# Mutating a nanobody against a Cellvibrionales thioesterase family protein

The target, a thioesterase family protein from Cellvibrionales: MYSCTIRPRFNETDALGHISNTVLPSWFESARAPLFEDIIPSWTIANWPIILAHFEVDFLQQIFLGADVTITTQIQKVGNASFTVYHEAFQSNKKVAAGNAVLVFFDFKTQKTTAIPDDIRAILESNLG

The starting nanobody binder, numbered sequentially rather than by an antibody scheme: QVQLQESGGGLVQPGGSLRLSCAASGFTFSDHNMSWVRQAPGEGREWVSRITGDGYITYYADSVKGRFTIARDNVKNTLYLLMDSLKSDDTAVYYCARFKGPGGRNLAGGYWGQGTQVTVSS

Modelled complex:
């Protein structure tokens, strides 16, 4: 399981101090960074081998400025070319959002999906939640 | 010339707390993500935590989350690790580090301090 903590900013709020729901996909993307560092430790923009194929976000409670948000990330499913991550967001010990993302290994030169390499598959399967 | 100097280590009882500091110089501190890494006796190095240059996002290893807090002061060019609920397994030399690339979890290509010893024993 991976985690990160986000300090919400004033420019992420609406005028009433509630954090805009539109920040959650970006926060979840940032929360995946440690996972990507484990599976693709030497990536560059030119050799990035993954696309985001799908994501869902459930907005469970309002999120407020003035308290940190903790996001957890775990592997939910490992397929042949794809894997699914699951995220939960917490503020003040309450689950405020949850979501998932489907990530696909992809060769941008050939424009085709590729199977998950065996060494990467082992890392993903060892982190199944 | 990148320089990182850790301090604040010491002997503490289980359940105790310590605050580590790392003074940074020789680079624009606020432009760089910073990490803590530890090495227990006879073991390899273990990444502990990371904070983004502006302090917006913090990351923790599973072994320390909920107990350790990473922070930075970009005015004083200082990185901190607040350690609570210390266990004997936390006994290690703690290093302040600045990594290139994707945040230093692979422990390659970085600048390191000399380390500060933390010992948790009854």
């Amino acid at each position: 399981m991976y985690s990160c903590t986000i300090r919400p900013r004033f420019n992420e709020t609406d005028a009433l101090g509630h954090i805009s729901n539109t920040v959650l996909p970006s926060w979840f993307e940032s929360a995946r960074a440690p996972l990507f560092e484990d599976i693709i430790p030497s990536w560059t923009i030119a050799n990035w081998p993954i696309i985001l194929a799908h994501f869902e976000v459930d907005f469970l409670q309002q999120i407020f400025l003035g308290a940190d948000v903790t996001i957890t990330t775990q592997i939910q499913k490992v397929g042949n070319a794809s894997f699914t991550v699951y995220h939960e967001a917490f503020q003040s010990n309450k689950k405020v959002a949850a979501g998932n993302a489907v990530l696909v290994f992809f060769d941008f030169k050939t424009q085709k999906t590729t199977a998950i390499p065996d060494d990467i598959r082992a890392i993903l399967e060892s982190n199944l939640g | 010339q990148v320089q990182l100097q850790e301090s604040g280590g010491g002997l503490v009882q289980p359940g105790g707390s310590l605050r580590l500091s790392c003074a940074a110089s020789g680079f624009t501190f606020s432009d760089h993500n910073m990490s803590w890494v530890r090495q227990a006796p006879g073991e390899g190095r273990e990444w502990v935590s990371r904070i983004t240059g502006d302090g917006y996002i913090t990351y923790y290893a599973d072994s320390v989350k909920g107990r350790f807090t990473i922070a930075r002061d970009n005015v004083k060019n200082t990185l901190y690790l607040l350690m609570d609920s210390l266990k004997s397994d936390d006994t290690a030399v703690y290093y302040c580090a600045r990594f290139k690339g994707p945040g230093g979890r692979n422990l390659a290509g970085g600048y390191w301090g000399q380390g500060t010893q933390v010992t948790v024993s009854s």

All structures and outcomes here come from computational predictions of the interface, not from measurements.

1. In the starting design, our first baseline, Tyr56 packs against target Ile6, Arg7, Arg9 and Glu12 and hydrogen-bonds to Glu12 and Trp27. Binder Ile57 touches target Cys4 and Ile6, while binder Tyr59 rests on target Cys4, Ala33 and Pro34. If we introduce Y56E, I57R and Y59L in CDR2, should we expect improvement? Result: No, expect a steep decline. The variant cannot be placed reliably on the target. Losing two rings and adding charges probably spoils the packing, though no single mutation can be blamed.

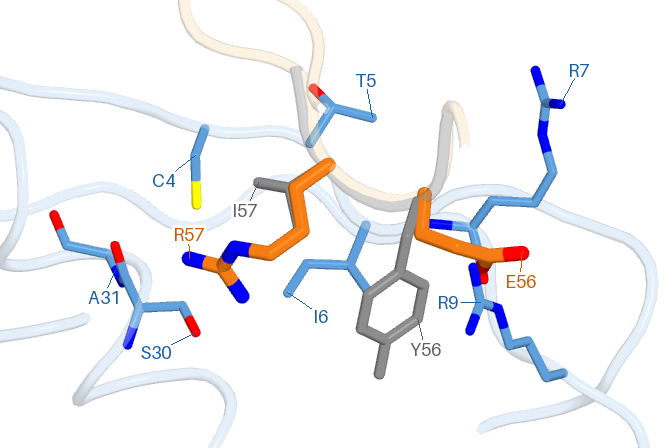
Y56E and I57R, laid onto the baseline pose near target Cys4, Ile6, Arg7 and Arg9, with old side chains gray, new ones orange and target residues blue. Here and below, any dashes link polar atoms that lie close in one sampled model; the text follows the consensus of the predictions, so the two can differ.

2. Binder Gly55, in CDR2, only grazes target Arg7. Would ordering G55Q give a better binder? Result: No, an equivalent one is predicted, so the baseline stays. Glutamine also just brushes Arg7, apparently gaining little from its length.

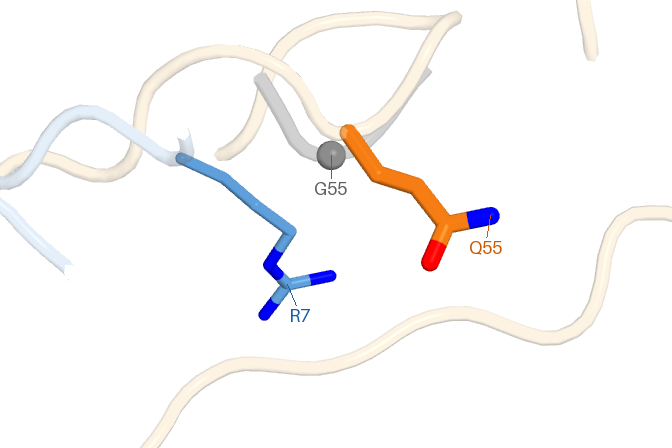
G55Q beside target Arg7.

3. Binder Asp54 forms a salt bridge with target Arg9, Tyr59 hydrogen-bonds to the backbone of target Ser30, and Pro102 in CDR3 leans on target Trp43. Is binding diminished by D54N, Y59G and P102Q? Result: Yes, predicted binding is greatly diminished. No dependable binding arrangement emerges. The lost charge, aromatic ring and proline could each contribute.

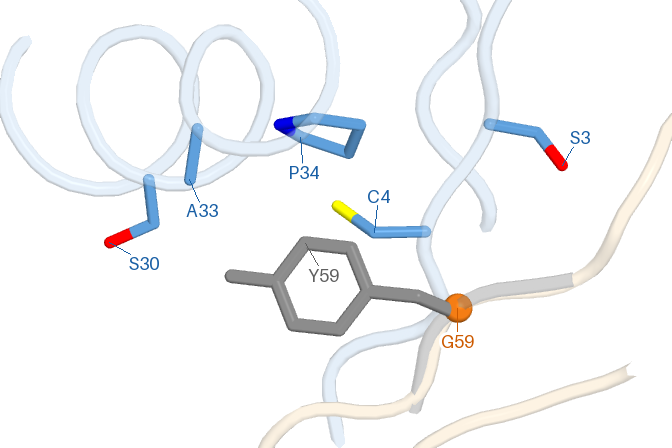
Y59G, laid onto the baseline pose near target Cys4, Ser30, Ala33 and Pro34.

4. Binder Thr58, in CDR2, shares a backbone hydrogen bond with target Thr5. Is T58S worth making? Result: Probably, yes. A gain in binding is predicted, and this variant becomes the baseline. Serine lacks threonine's methyl group but keeps the same bond, so the contacts do not explain the gain.

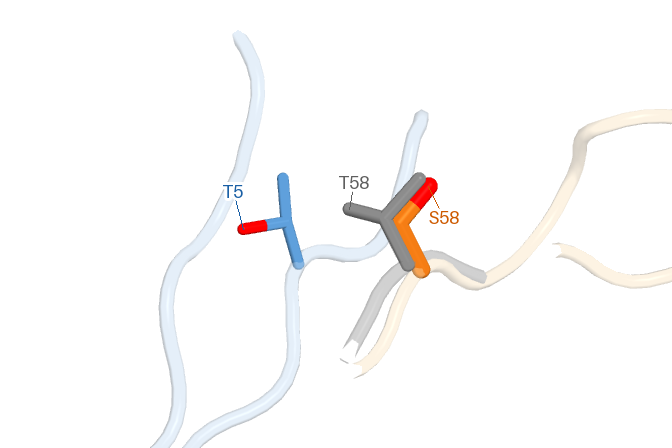
T58S beside target Thr5.

5. Binder Ile57, Ser58 and Tyr59 run alongside target Cys4, Thr5 and Ile6, with the tyrosine also reaching the target helix at Ser30, Ala33 and Pro34. Should we expect I57F, S58T and Y59L to improve the binder? Result: No, expect a large decline. The modelled placement becomes uncertain. S58T undoes the previous gain, while a bulkier residue at 57 and the loss of the ring and hydroxyl at 59 may also disturb the fit.

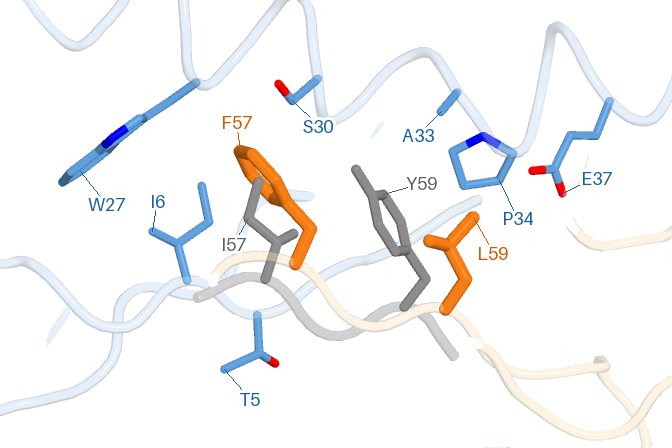
Y59L and I57F near target Ile6, Trp27, Ser30, Ala33 and Pro34.

6. Binder Arg50 in CDR2 forms a salt bridge with target Glu37, and Arg105 in CDR3 pairs with both target Glu37 and Asp38. Binder Ile57 contacts target Cys4 and Ile6. Would ordering R50S, I57V and R105L give a better binder? Result: No, a much worse one is predicted. Val57 keeps its neighbours and adds target Ser30, but Ser50 makes no lasting contact and Leu105 merely rests against target Pro34 and Glu37. The lost charge pairing with this acidic helix is the likeliest cause, although no mutation is isolated.

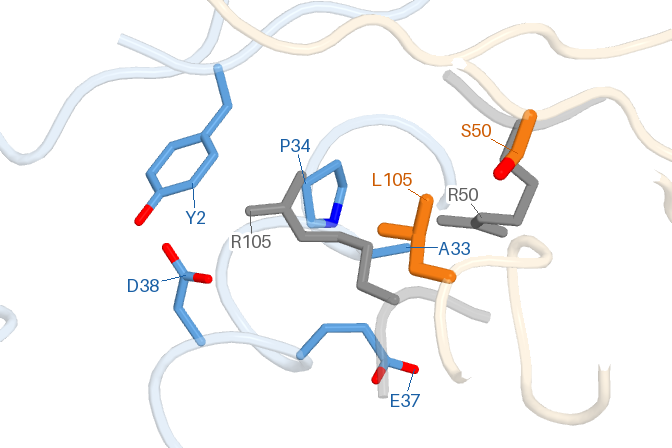
R105L and R50S near target Pro34, Glu37 and Asp38.

7. Binder Tyr56 sits among target Ile6, Arg7, Arg9 and Glu12, hydrogen-bonding to Glu12, Trp27 and the Arg7 backbone. Is binding diminished in the Y56L variant? Result: Yes, it is predicted to fall sharply. This mutation alone leaves no trustworthy pose. Leucine is hydrophobic but has neither a flat ring nor a hydroxyl, which suggests that the site needs more than a greasy side chain.

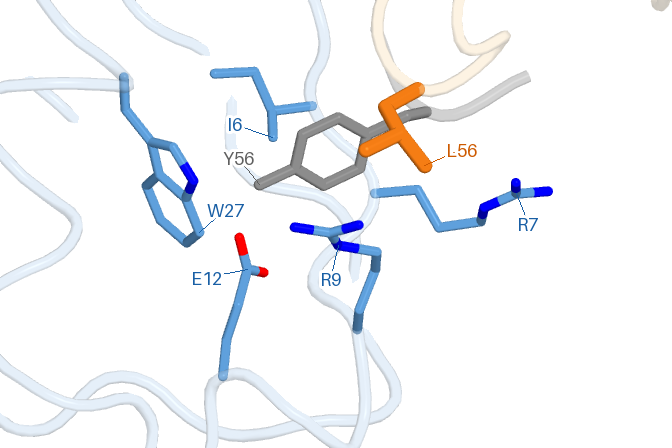
Y56L among target Ile6, Arg7, Arg9, Glu12 and Trp27.

8. In the binder's CDR3, Pro102 touches target Trp43, the Gly104 backbone bonds to target Glu37, and Arg105 pairs with target Glu37 and Asp38. Are P102I, G104R and R105N worth making? Result: Not for binding; no change is expected, and the baseline stays. Ile102 contacts target Glu37 and Trp43. Arg104 lies against target Tyr2 and Pro34 and forms a salt bridge with Asp38, while Asn105 hydrogen-bonds to target Asp38 and the Glu37 backbone. The relocated positive charge plausibly compensates for the one removed.

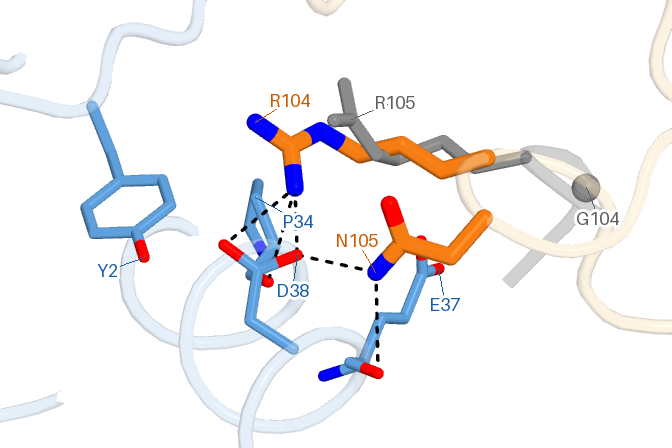
R105N and G104R near target Tyr2, Pro34, Glu37 and Asp38, with the old binder laid onto the new pose.

9. Binder Thr52 and Gly53, in CDR2, have no consistent target contact, whereas Gly104 bonds through its backbone to target Glu37. If we introduce T52I, G53S and G104S, should the binder improve? Result: No, expect no meaningful change. Ile52 and Ser53 stay out of contact, and Ser104 only skims target Glu37, so that backbone bond seems dispensable. The baseline is unchanged.

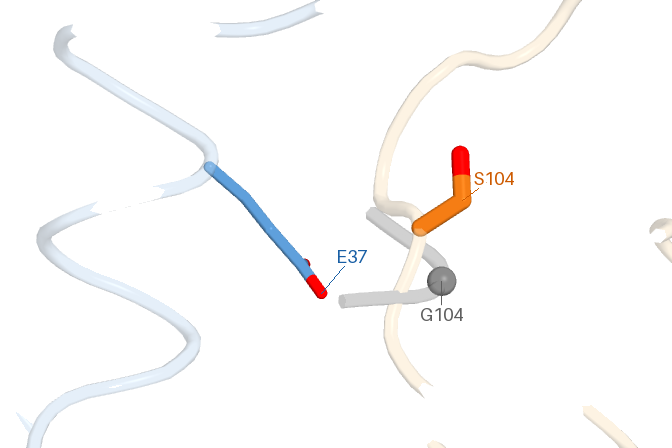
G104S beside target Glu37.

10. Binder Tyr59 lies against target Cys4, Ala33 and Pro34 and bonds to the Ser30 backbone. Would ordering Y59P give a better binder? Result: No, the prediction is a far worse one. No convincing complex is found. Proline cannot match tyrosine's reach or hydrogen bonding, and it may also distort the binder's backbone.

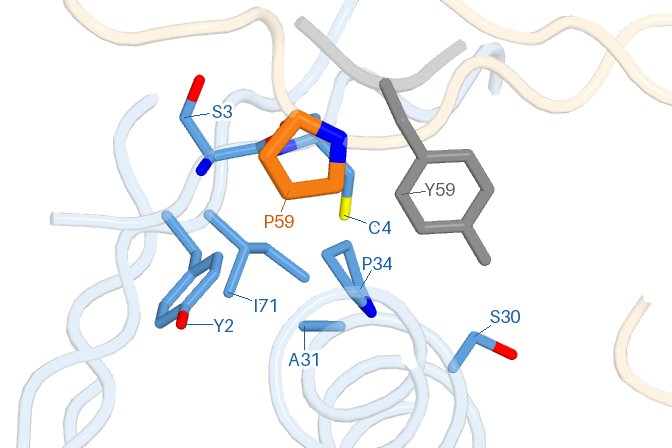
Y59P, laid onto the baseline pose near target Cys4, Ser30 and Pro34.

11. Binder Gly53 has no regular target partner, while Ser58 and Gly104 make backbone hydrogen bonds to target Thr5 and Glu37, respectively. Is binding diminished by G53A, S58T and G104S? Result: Yes, predicted binding is diminished. Ala53 remains out of contact, Thr58 keeps its bond, and Ser104 grazes target Pro34 and Glu37. Step 4 makes the return to threonine the main suspect, especially as G104S is tolerated in step 9.

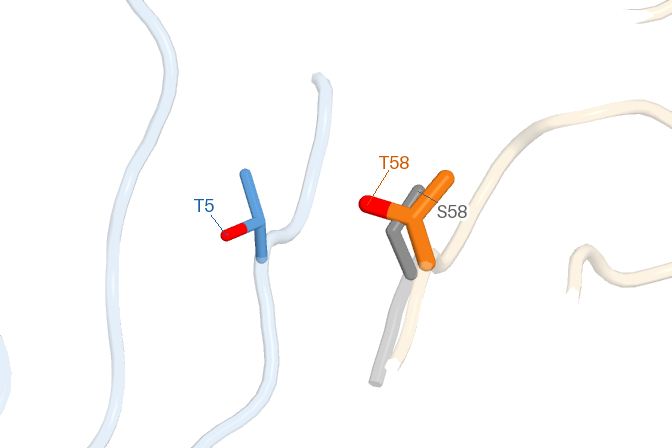
S58T beside target Thr5.

12. Binder Tyr56 hydrogen-bonds to target Glu12 and Trp27, Gly104 bonds to target Glu37, and Arg105 pairs with target Glu37 and Asp38. Is the combination Y56F, G104S and R105K worth trying? Result: Probably not; binding is predicted to fall steeply. The variant has no reliable placement. Phenylalanine keeps the ring but lacks the hydroxyl, a plausible cause, although lysine may also fail to reproduce arginine's contacts.

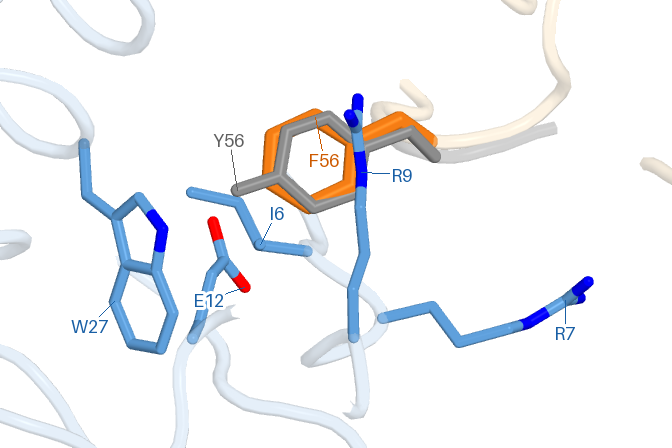
Y56F among target Ile6, Arg7, Arg9, Glu12 and Trp27.

13. Binder Asp31 in CDR1 and Phe99 in CDR3 make no sustained target contact, and Pro102 touches target Trp43. Should we expect D31S, F99L and P102F to improve the binder? Result: Yes, improvement is expected, and all three enter the baseline. Ser31 and Leu99 remain out of contact. Phe102 settles against target Ala33 and Glu37, and its backbone bonds to Glu37. Covering the helix with a ring may help, though indirect effects of the other mutations cannot be excluded.

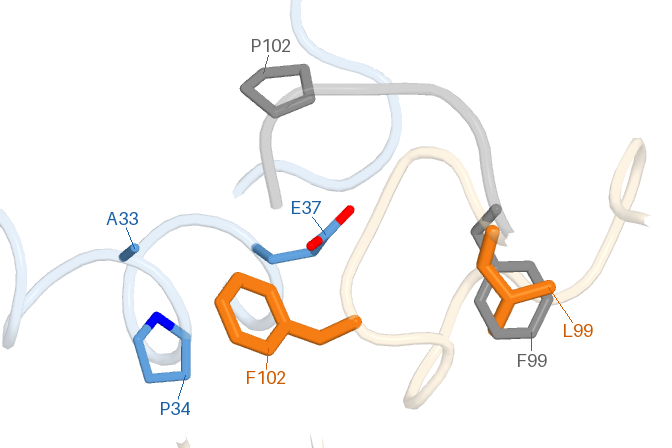
P102F and F99L with target Ala33, Pro34 and Glu37, the old binder laid onto the new pose.

14. Binder Gly53 in CDR2 and Ala108 in CDR3 lack stable target contacts, and Gly55 brushes target Arg7. Would ordering G53S, G55Q and A108G give a better binder? Result: Yes, a better one is predicted, and it becomes the baseline. Gln55 hydrogen-bonds to target Arg7, while Ser53 and Gly108 stay out of contact. Elsewhere, binder Trp47 now meets target Pro34, and the binder's Gly103 backbone bonds to target Glu37. Since G55Q alone is neutral in step 2, its new bond may depend on loop adjustments from other mutations.

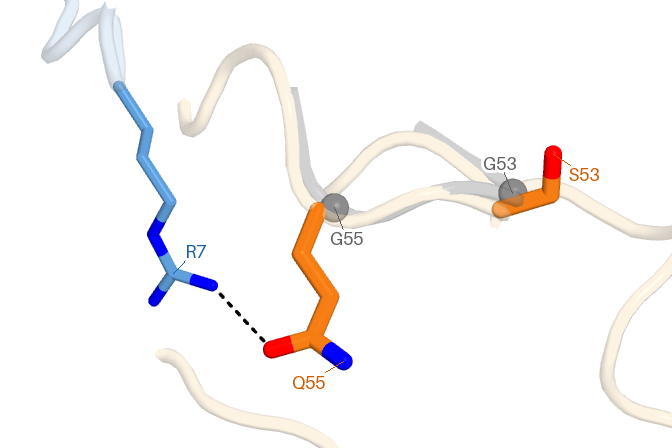
G55Q and G53S with target Arg7.

15. Binder Gln55 bonds to target Arg7, Ser58 bonds to target Thr5, and Phe102 covers target Ala33, Pro34 and Glu37. Is binding diminished by Q55G, S58T and F102P? Result: Yes, a large loss is predicted. Thr58 keeps its backbone bond, but Gly55 only grazes target Arg7 and Pro102 makes no lasting contact. Binder Trp47 and Lys65 lose their packing with target Pro34 and Ser3, respectively. Binder Arg105 regains target Pro34 and trades a bond to the Asp38 backbone for a salt bridge, apparently too little compensation. The three reversions probably share the cost.

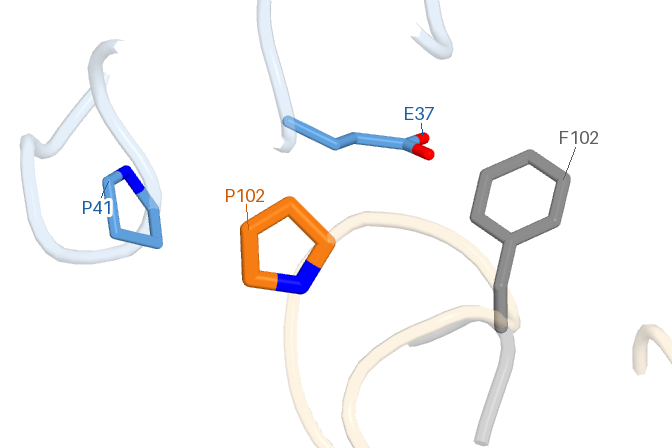
F102P near target Glu37 and Pro41, with the old binder laid onto the new pose.

The best design comes from step 14 and carries D31S, G53S, G55Q, T58S, F99L, P102F and A108G. It is predicted to be far better than the start, and its interface is modelled with confidence.

Its sequence: QVQLQESGGGLVQPGGSLRLSCAASGFTFSSHNMSWVRQAPGEGREWVSRITSDQYISYYADSVKGRFTIARDNVKNTLYLLMDSLKSDDTAVYYCARLKGFGGRNLGGGYWGQGTQVTVSS

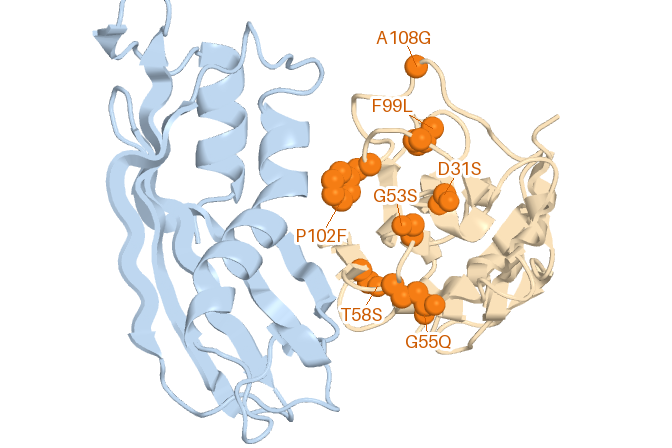
The final complex, with the target pale blue, the binder pale orange and side chains that differ from the start as orange spheres.

The predictions favor a binder whose CDR2 runs along the target strand, with backbone bonds from binder positions 56, 58 and 60 to target Arg7, Thr5 and Ser3. They favor tyrosine at binder positions 56 and 59, each combining ring packing with hydrogen bonding. Between these, an aliphatic residue at 57 contacts target Cys4 and Ile6, and serine is preferred to threonine at 58. In the best design, binder Asp54 and Gln55 supply acidic and polar partners for target Arg9 and Arg7.

At the target helix, the favored combination places binder Phe102 over target Ala33 and Pro34 and keeps binder Arg50 and Arg105, which pair with the acidic target Glu37 and Asp38 in earlier baselines, though those salt bridges are absent from the final model. CDR3 appears adaptable, tolerating a shift of arginine from 105 to 104. The predictions argue against replacing either tyrosine, restoring threonine at 58, or removing both arginines without a substitute charge.